# Minibinder design against phage baseplate assembly protein V

Target, phage baseplate assembly protein V: MSYAGTDTDRRLGNVISIGRIKAVDPAKGLAQVDMDGPDTDWIPWATARAGGDRTYWCPEVGEQVVVAAPSGELGNAVIIGCLFQDAHPEPADSADTHRTVYADGTVVEYDRAAHAMKIDVSASSGTVTVICKTATVQASESVTIDTPETTCTGNLTVAKSLTMGGGGGSVNITGPVAINGPTLTHNGKEVGSTHTHSGVQSGGSSTGAPN

Starting design, a 94-residue minibinder: GRRYSKEEMLRIIRELLEAAEEALERVRSNYRKYRAEGDEEELRYIRQYSQAIRVVLRYLRRQASQYPGDPEARRLMRGIRRLQRELDRFIREI

Backbone model:
Amino acid sequence: MSYAGTDTDRRLGNVISIGRIKAVDPAKGLAQVDMDGPDTDWIPWATARAGGDRTYWCPEVGEQVVVAAPSGELGNAVIIGCLFQDAHPEPADSADTHRTVYADGTVVEYDRAAHAMKIDVSASSGTVTVICKTATVQASESVTIDTPETTCTGNLTVAKSLTMGGGGGSVNITGPVAINGPTLTHNGKEVGSTHTHSGVQSGGSSTGAPN
Amino acid sequence: GRRYSKEEMLRIIRELLEAAEEALERVRSNYRKYRAEGDEEELRYIRQYSQAIRVVLRYLRRQASQYPGDPEARRLMRGIRRLQRELDRFIREI
Repeated sequence: MSYAGTDTDRRLGNVISIGRIKAVDPAKGLAQVDMDGPDTDWIPWATARAGGDRTYWCPEVGEQVVVAAPSGELGNAVIIGCLFQDAHPEPADSADTHRTVYADGTVVEYDRAAHAMKIDVSASSGTVTVICKTATVQASESVTIDTPETTCTGNLTVAKSLTMGGGGGSVNITGPVAINGPTLTHNGKEVGSTHTHSGVQSGGSSTGAPN
Repeated sequence: GRRYSKEEMLRIIRELLEAAEEALERVRSNYRKYRAEGDEEELRYIRQYSQAIRVVLRYLRRQASQYPGDPEARRLMRGIRRLQRELDRFIREI
């Protein structure tokens, strides 16, 4: 059965149509759309911003799109948005979720029910880079850095305590060290400025261990 | 680069808004018909096309907002928002 048999149906179908991306030209910001009937020429896709502030997110071949063609002329058509399809279903099932899933498995998400922000680039062993004048992390309970290697190329200030525990590590310091506190201990013994030795007399004897 | 002057863009917005109004009236009529007939395949198409109309109206709203001081752009914006409300009501019903 033909769904576009009347002049009225054909006119409306030519103005607002659903199709699939057939080809893309990422450098020019253009794509071709395969619609029931004719294919479009190279037409632009709409973006959220297109001034000095501007966005870019190229559609992919097979993506279901909505095409608007003023006066039904495909030469002036624009891809104005996208619709999900069974091959690329909704990436979420909750009104509380703003989620982007990339084809490589990367996820960027905010879930307002859980109050959780997530950036997960691990599916393809991805990277995250932050480049700025200043960066501040303020967490009321904790921050965890879980990686085999951490590098600070500049100065580090720790306002409270530094603990190094277990696991075969060491502390290596090049340069002067100032220690300003009541004690410096090694295995429970004071070895700092207040240490003492017992058993001393003038002569050839050695002292005992620090007290 | 820019494809359209302000006058051309406003004319395009007007034409697409008129097409969206006609499209909404058609899907309303077809929904009443195919719901009565129990034609689930046609009802699914109507729901999909209703979403396409929503995409059109969102696009038109964005385009018209580029000309906030223009009297024609303001008139079109009011029409777009009215049709968005009508469409959202229809989508909730189906």

## The site

Two binder helices cover a largely hydrophobic surface. Helix 1 meets target Leu12, Val15, Ala68 and Pro70, with polar contacts to target Asp9 and Ser71. Helix 2 lies across the target strands bearing Ile16, Ile18, Gln64, Val66 and Ile80, and reaches target loop residues Ala46 and Ala48.

All structures here are computed, and each outcome comes from comparing predicted interfaces, with nothing measured. Each mutant is made from the best design so far, the incumbent, and judged against it.

## Helix 2 and the target strands

Computationally, the binder carrying Val55Pro/Tyr59Met binds far less favorably than the starting design. Originally, binder Val55 rests on target Val66, Ile80 and Gly81, and binder Tyr59 on target Ala46 and Ile80. The mutant cannot be placed reliably. Proline may distort helix 2, and methionine lacks tyrosine's broad ring, but their effects cannot be separated.

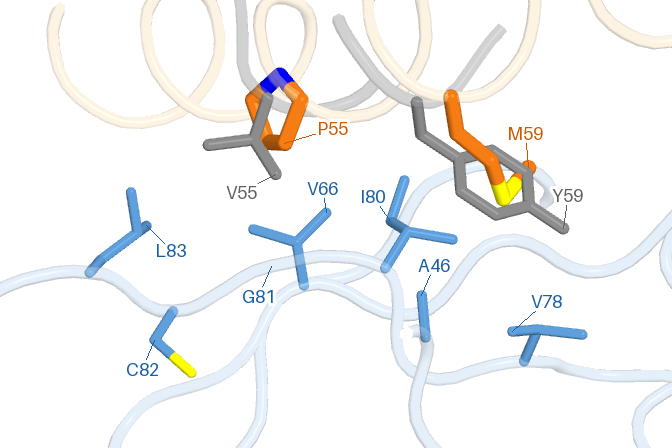
Val55Pro/Tyr59Met near target Ala46, Val66 and Ile80, with old side chains gray, new ones orange and target residues blue. These views use one predicted model apiece and draw its polar contacts as dashes; a bond that most other predictions lack is treated as absent in the text.

Under Gln48Leu, the interface is predicted to become stronger. In helix 2, the glutamine touches target Ile18 and hydrogen bonds to target Gln64. Leucine gives up that bond and nestles against target Tyr3, Ile18 and Leu83, suggesting that this spot rewards nonpolar coverage more than a polar link. This mutant becomes the incumbent.

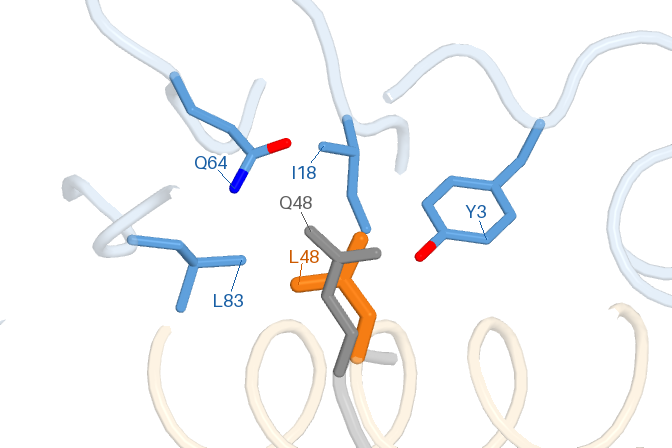
Gln48Leu with target Tyr3, Ile18, Gln64 and Leu83.

## Helix 1 and the target's N-terminal segment

For Ala20Ile/Tyr45Met, predicted affinity is greatly diminished versus the incumbent. Isoleucine in helix 1 firms up a marginal contact with target Ile16. In helix 2, methionine keeps target Tyr3 and Thr8 and adds Thr6, but loses tyrosine's hydrogen bond to target Asp9. Binder Tyr49 also leaves target Ile16 for Thr8 and Asp9, so the cost may involve a wider rearrangement.

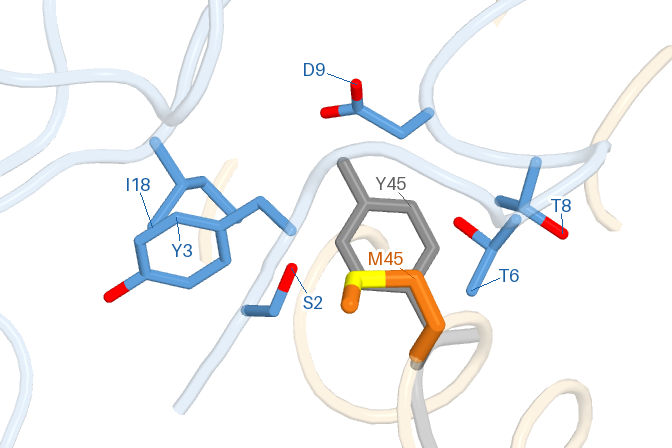
Tyr45Met with target Tyr3, Thr6, Thr8 and Asp9.

With Leu16Phe/Glu42Val, modelled binding comes out far weaker than for the incumbent. Phenylalanine extends the helix 1 contact from target Ala68 to Val15, Ala69 and Pro70 as well. Valine in helix 2 loses glutamate's contacts with target Thr6 and Asp7, including a hydrogen bond, and binder Glu15 loses its bond to the target Ser71 backbone. The added packing apparently fails to offset these losses.

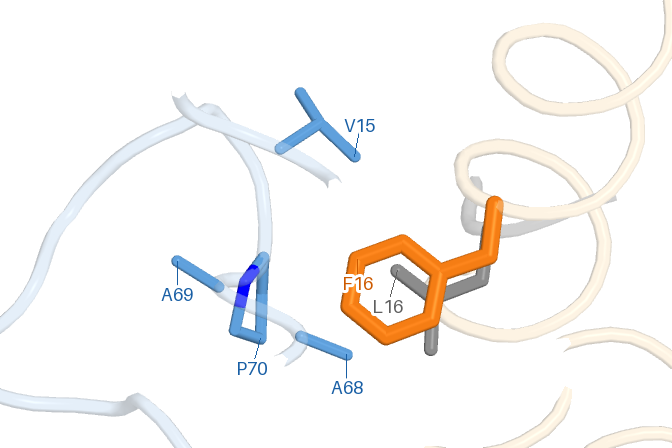
Leu16Phe with target Val15, Ala68, Ala69 and Pro70.

The Asp39Asn mutant's predicted binding parallels the incumbent's. Neither side chain at this binder loop position holds a lasting target contact, which probably explains why removing the charge matters little. The substitution is not kept.

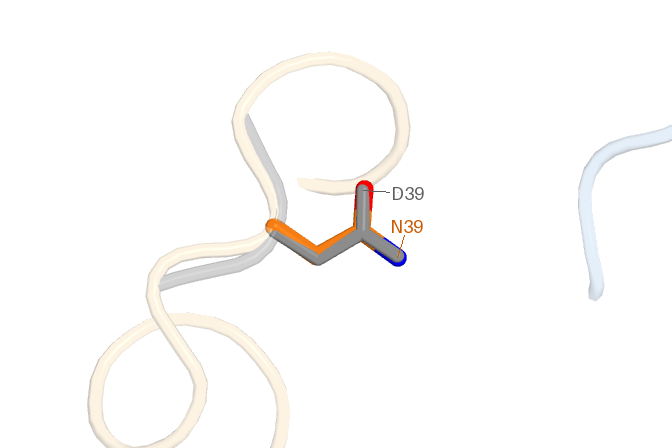
Asp39Asn, with no target residue near enough to draw.

In the computed comparison, the binder carrying Ala19Glu/Val27Gln binds less favorably than the incumbent. Both positions lie in helix 1. Glutamate touches target Val15 as alanine does, while glutamine loses valine's faint contact with target Thr8 and Leu12. Binder Glu15 again loses its bond to the target Ser71 backbone. A charge beside a nonpolar valine may contribute, though neither substitution is tested alone.

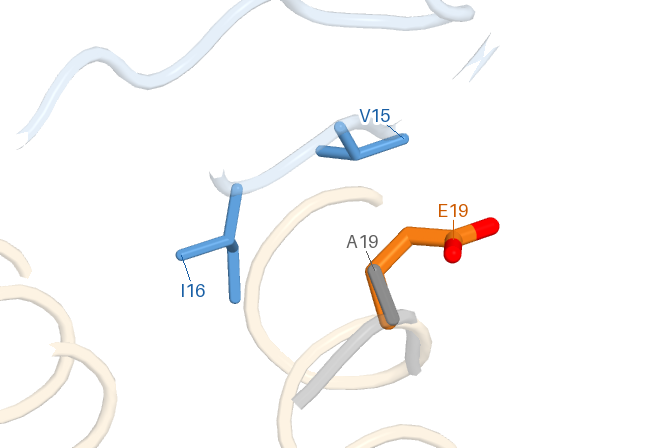
Ala19Glu with target Val15 and Ile16.

## The middle of the interface

Under Tyr49Gln/Val56Ala, the interface is expected to strengthen. In helix 2, the tyrosine covers target Leu12, Ile16 and Ile18 and hydrogen bonds to the target Ile16 backbone. Glutamine keeps target Leu12 and bonds instead to the target Arg10 backbone, while alanine keeps valine's contact with target Ile16 but releases Ile80.

The binder shifts, gaining a salt bridge from its Glu42 to target Arg10, with new packing of its Tyr45 on that arginine and its Glu15 on target Ser71. The smaller side chains may together permit this reseating. Both are carried forward.

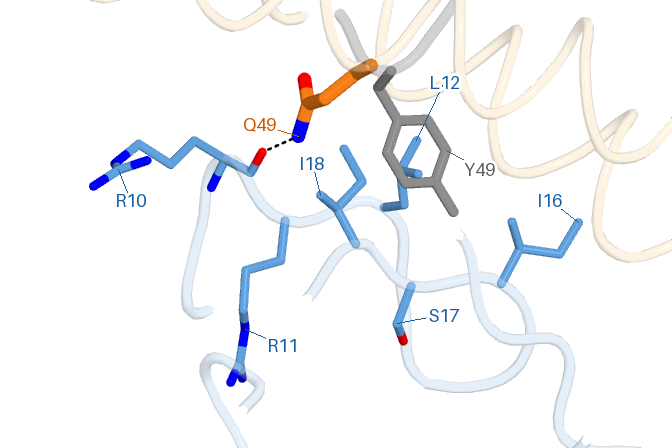
Tyr49Gln with target Arg10, Leu12, Ile16 and Ile18.

For Ala23Phe/Glu42Phe, computed affinity falls below the incumbent's. Binder Phe23 in helix 1 adds target Ile16 to alanine's contact with target Leu12. Binder Phe42 trades the salt bridge to target Arg10 for contact with target Tyr3. Binder Gln49 loses its hydrogen bond, and both it and binder Ile53 leave target Leu12, suggesting that the rings displace more useful contacts than they add.

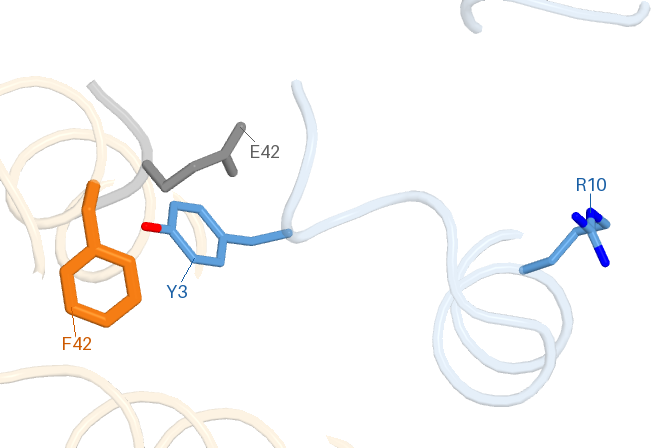
Glu42Phe with target Tyr3 and Arg10.

With Val55Phe/Tyr59Phe, predicted binding comes out much weaker than for the incumbent. The original pair covers target Ala46, Val66, Ile80 and Gly81, but the mutant yields no trustworthy placement to compare. A ring at binder position 55 may be too bulky against the strands, although the missing tyrosine hydroxyl could also matter.

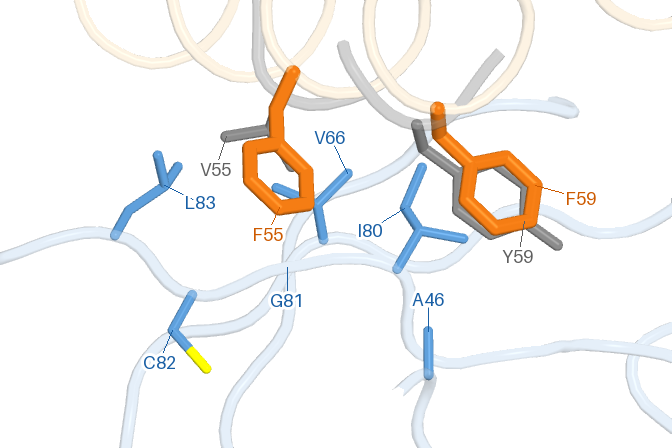
Val55Phe/Tyr59Phe with target Ala46, Val66, Ile80 and Gly81.

The Leu48His/Tyr59Trp mutant's modelled binding falls far short of the incumbent's. Histidine keeps target Ile18 and hydrogen bonds to target Gln64, but loses leucine's contact with target Leu83, much like the earlier glutamine. Tryptophan keeps target Ile80 and loses Ala46. Poorer nonpolar coverage at either spot could be responsible.

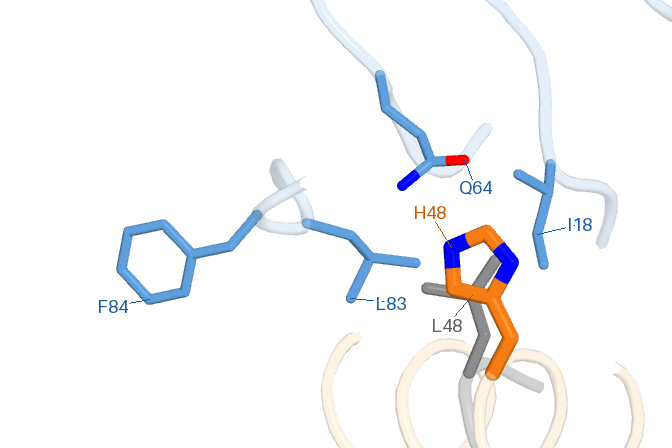
Leu48His with target Ile18, Gln64 and Leu83.

## The short target helix and its surroundings

Computationally, the binder carrying Leu16Ile/Asn30Asp binds more favorably than the incumbent. In helix 1, position 16 moves from target Ala68 onto target Val15 and Ile16. Where asparagine only grazes target Asp9 and Arg10, aspartate forms a salt bridge with target Arg11.

The binder shifts again: its Arg26 and Val27 meet target Arg11, and its Arg26 bonds to the target Arg10 backbone while leaving target Leu12. Binder Glu42 and Tyr45 let go of target Arg10. Charge pairing and better-fitting hydrophobic contact may both help, and both substitutions are kept.

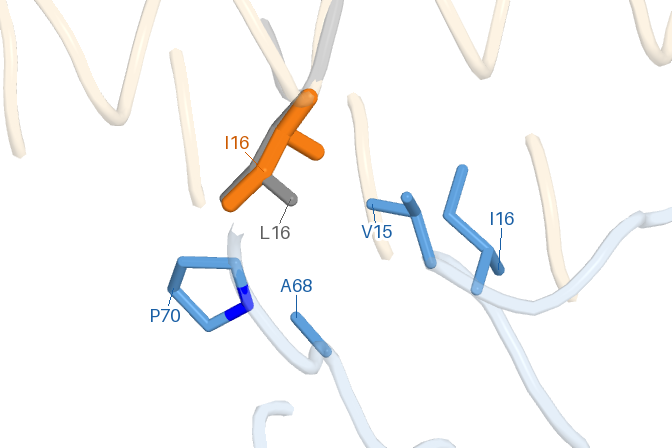
Leu16Ile with target Val15, Ile16, Ala68 and Pro70.

Under Ile46Gln, the interface is predicted to weaken. The helix 2 isoleucine lies against target Arg11, whereas glutamine finds no stable partner. Binder Arg26 loses its bonds to the backbone of target Arg10 and Arg11, and binder Ala23 leaves target Leu12. Nonpolar support for the target arginine probably helps hold this segment in place.

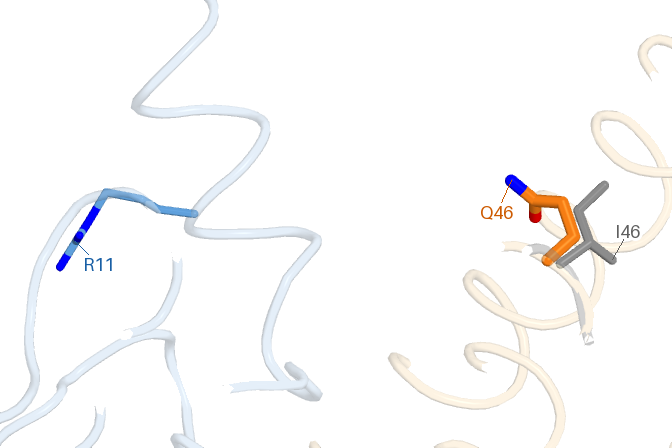
Ile46Gln with target Arg11.

For Leu48Glu/Ala52Lys, expected affinity is sharply diminished versus the incumbent. Binder Leu48 contacts target Ile18, Gln64 and Leu83, and binder Ala52, one turn along helix 2, fits against target Ile18 and Val66. No dependable arrangement emerges for the mutant. Burying charged groups on this hydrophobic patch is a likely cost, and lysine may also lack room.

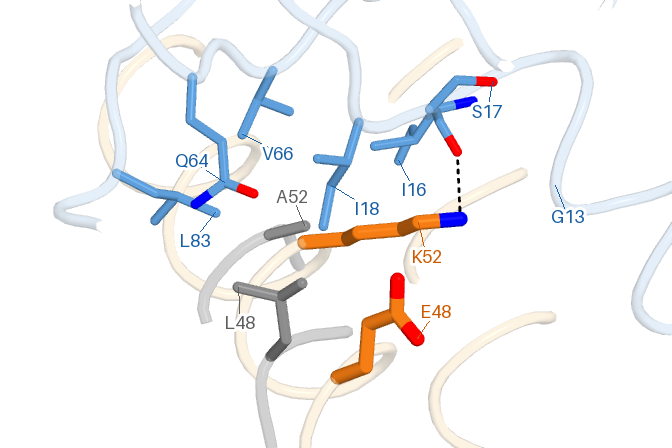
Leu48Glu/Ala52Lys with target Ile18, Gln64, Val66 and Leu83.

With Gln49Trp/Arg62Met, computed binding comes out weaker than for the incumbent. Tryptophan spreads over target Arg10 to Leu12 and Ile16 to Ile18, but loses the hydrogen bond that glutamine now makes to target Arg11. Farther along helix 2, methionine merely brushes target Ala48, where arginine bonds to the backbone of target Thr47 and Ala48. Binder Arg26 also loses its backbone bonds. Broader contact seems a poor exchange for these polar links.

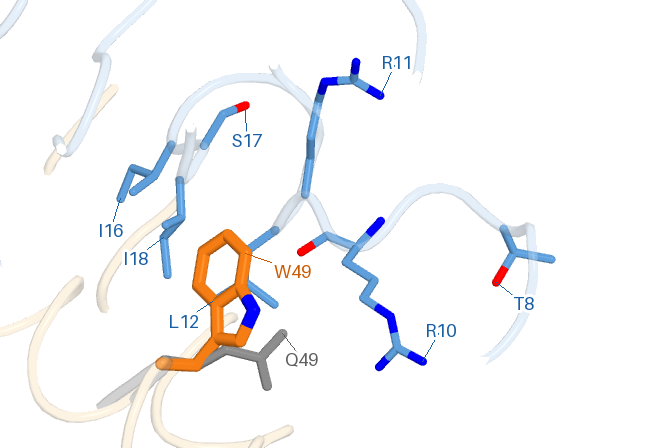
Gln49Trp with target Arg10, Arg11, Leu12, Ile16 and Ile18.

The Asp30Ser mutant underperforms the incumbent in predicted binding. Serine loses the salt bridge to target Arg11 and makes no persistent contact, while binder Arg26 disengages from target Arg10 and Arg11. This single substitution supports a role for the aspartate itself, probably in positioning the target arginine for neighboring contacts.

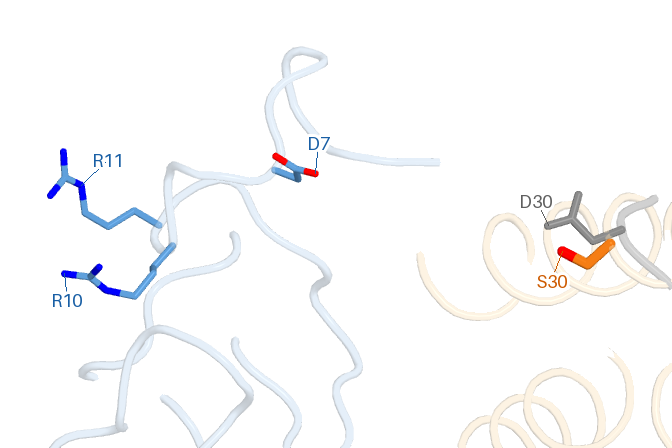
Asp30Ser with target Asp7, Arg10 and Arg11.

As modelled, the binder carrying Ala23Phe/Asp30Tyr binds far less favorably than the incumbent. Phenylalanine touches target Leu12, as alanine already does, and tyrosine replaces the salt bridge to target Arg11 with a glancing contact at target Thr8. The binder shifts, and its Arg26 again loses hold. The missing charge fits the serine result, and added bulk may compound it.

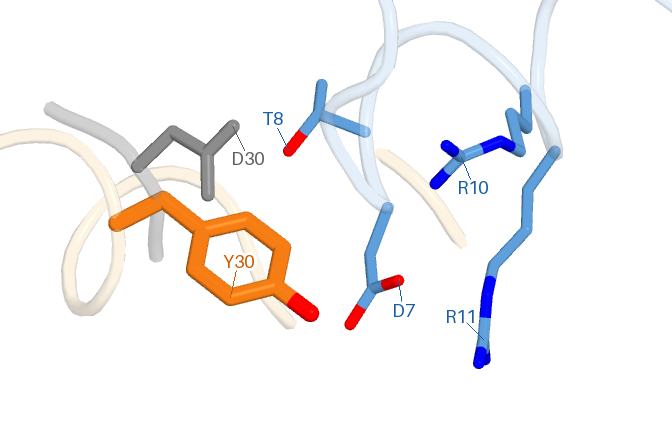
Asp30Tyr with target Thr8, Arg10 and Arg11.

Under Tyr45Phe, the predicted interface becomes neither clearly stronger nor weaker. By now this helix 2 tyrosine only skims target Asp9 and Arg11, and phenylalanine settles against target Thr8. The hydroxyl appears dispensable in this arrangement, and the incumbent stays.

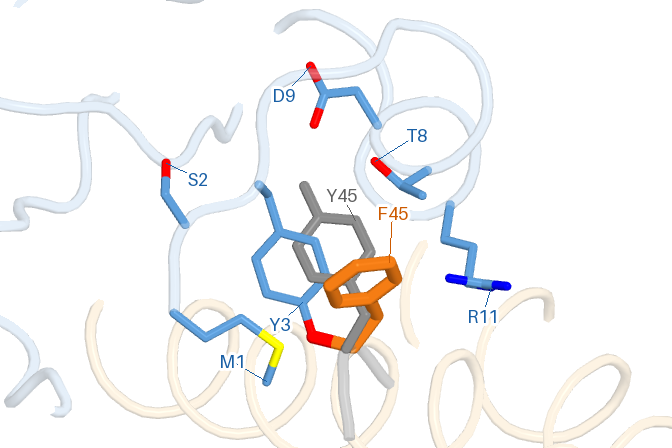
Tyr45Phe with target Thr8, Asp9 and Arg11.

## The whole interface

The best design carries Leu16Ile/Asn30Asp/Gln48Leu/Tyr49Gln/Val56Ala. Its interface is confidently predicted, and its computed binding is far better than that of the starting design.

Final sequence: GRRYSKEEMLRIIREILEAAEEALERVRSDYRKYRAEGDEEELRYIRLQSQAIRVALRYLRRQASQYPGDPEARRLMRGIRRLQRELDRFIREI

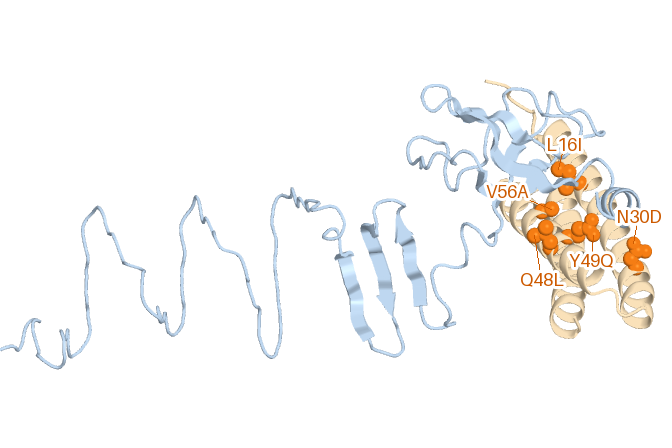
The final complex, with the target pale blue, the binder pale orange and side chains that differ from the start as orange spheres.

Over the target strands, the predictions favor compact nonpolar side chains on helix 2: Leu48, Ala52, Val55 and Ala56. Beside them, binder Tyr59 covers target Ala46 and Ile80, and binder Arg62 bonds to the target loop backbone. On helix 1, binder Ile12, Ile16, Ala19 and Ala23 continue the hydrophobic face, with binder Glu15 bonding to target Ser71.

Around target Arg11, they favor a mixed set of binder partners: acidic Asp30 and Glu42, nonpolar Val27 and Ile46, and hydrogen-bonding Arg26 and Gln49. Single substitutions give the clearest support to binder Asp30, Ile46 and Leu48; the other preferences rest on contacts or paired changes.

With that same caution about pairs, the predictions argue against charges at binder positions 48 and 52, proline or a bulky ring at 55, and aromatic substitutions that add contact while displacing salt bridges or hydrogen bonds to the target backbone.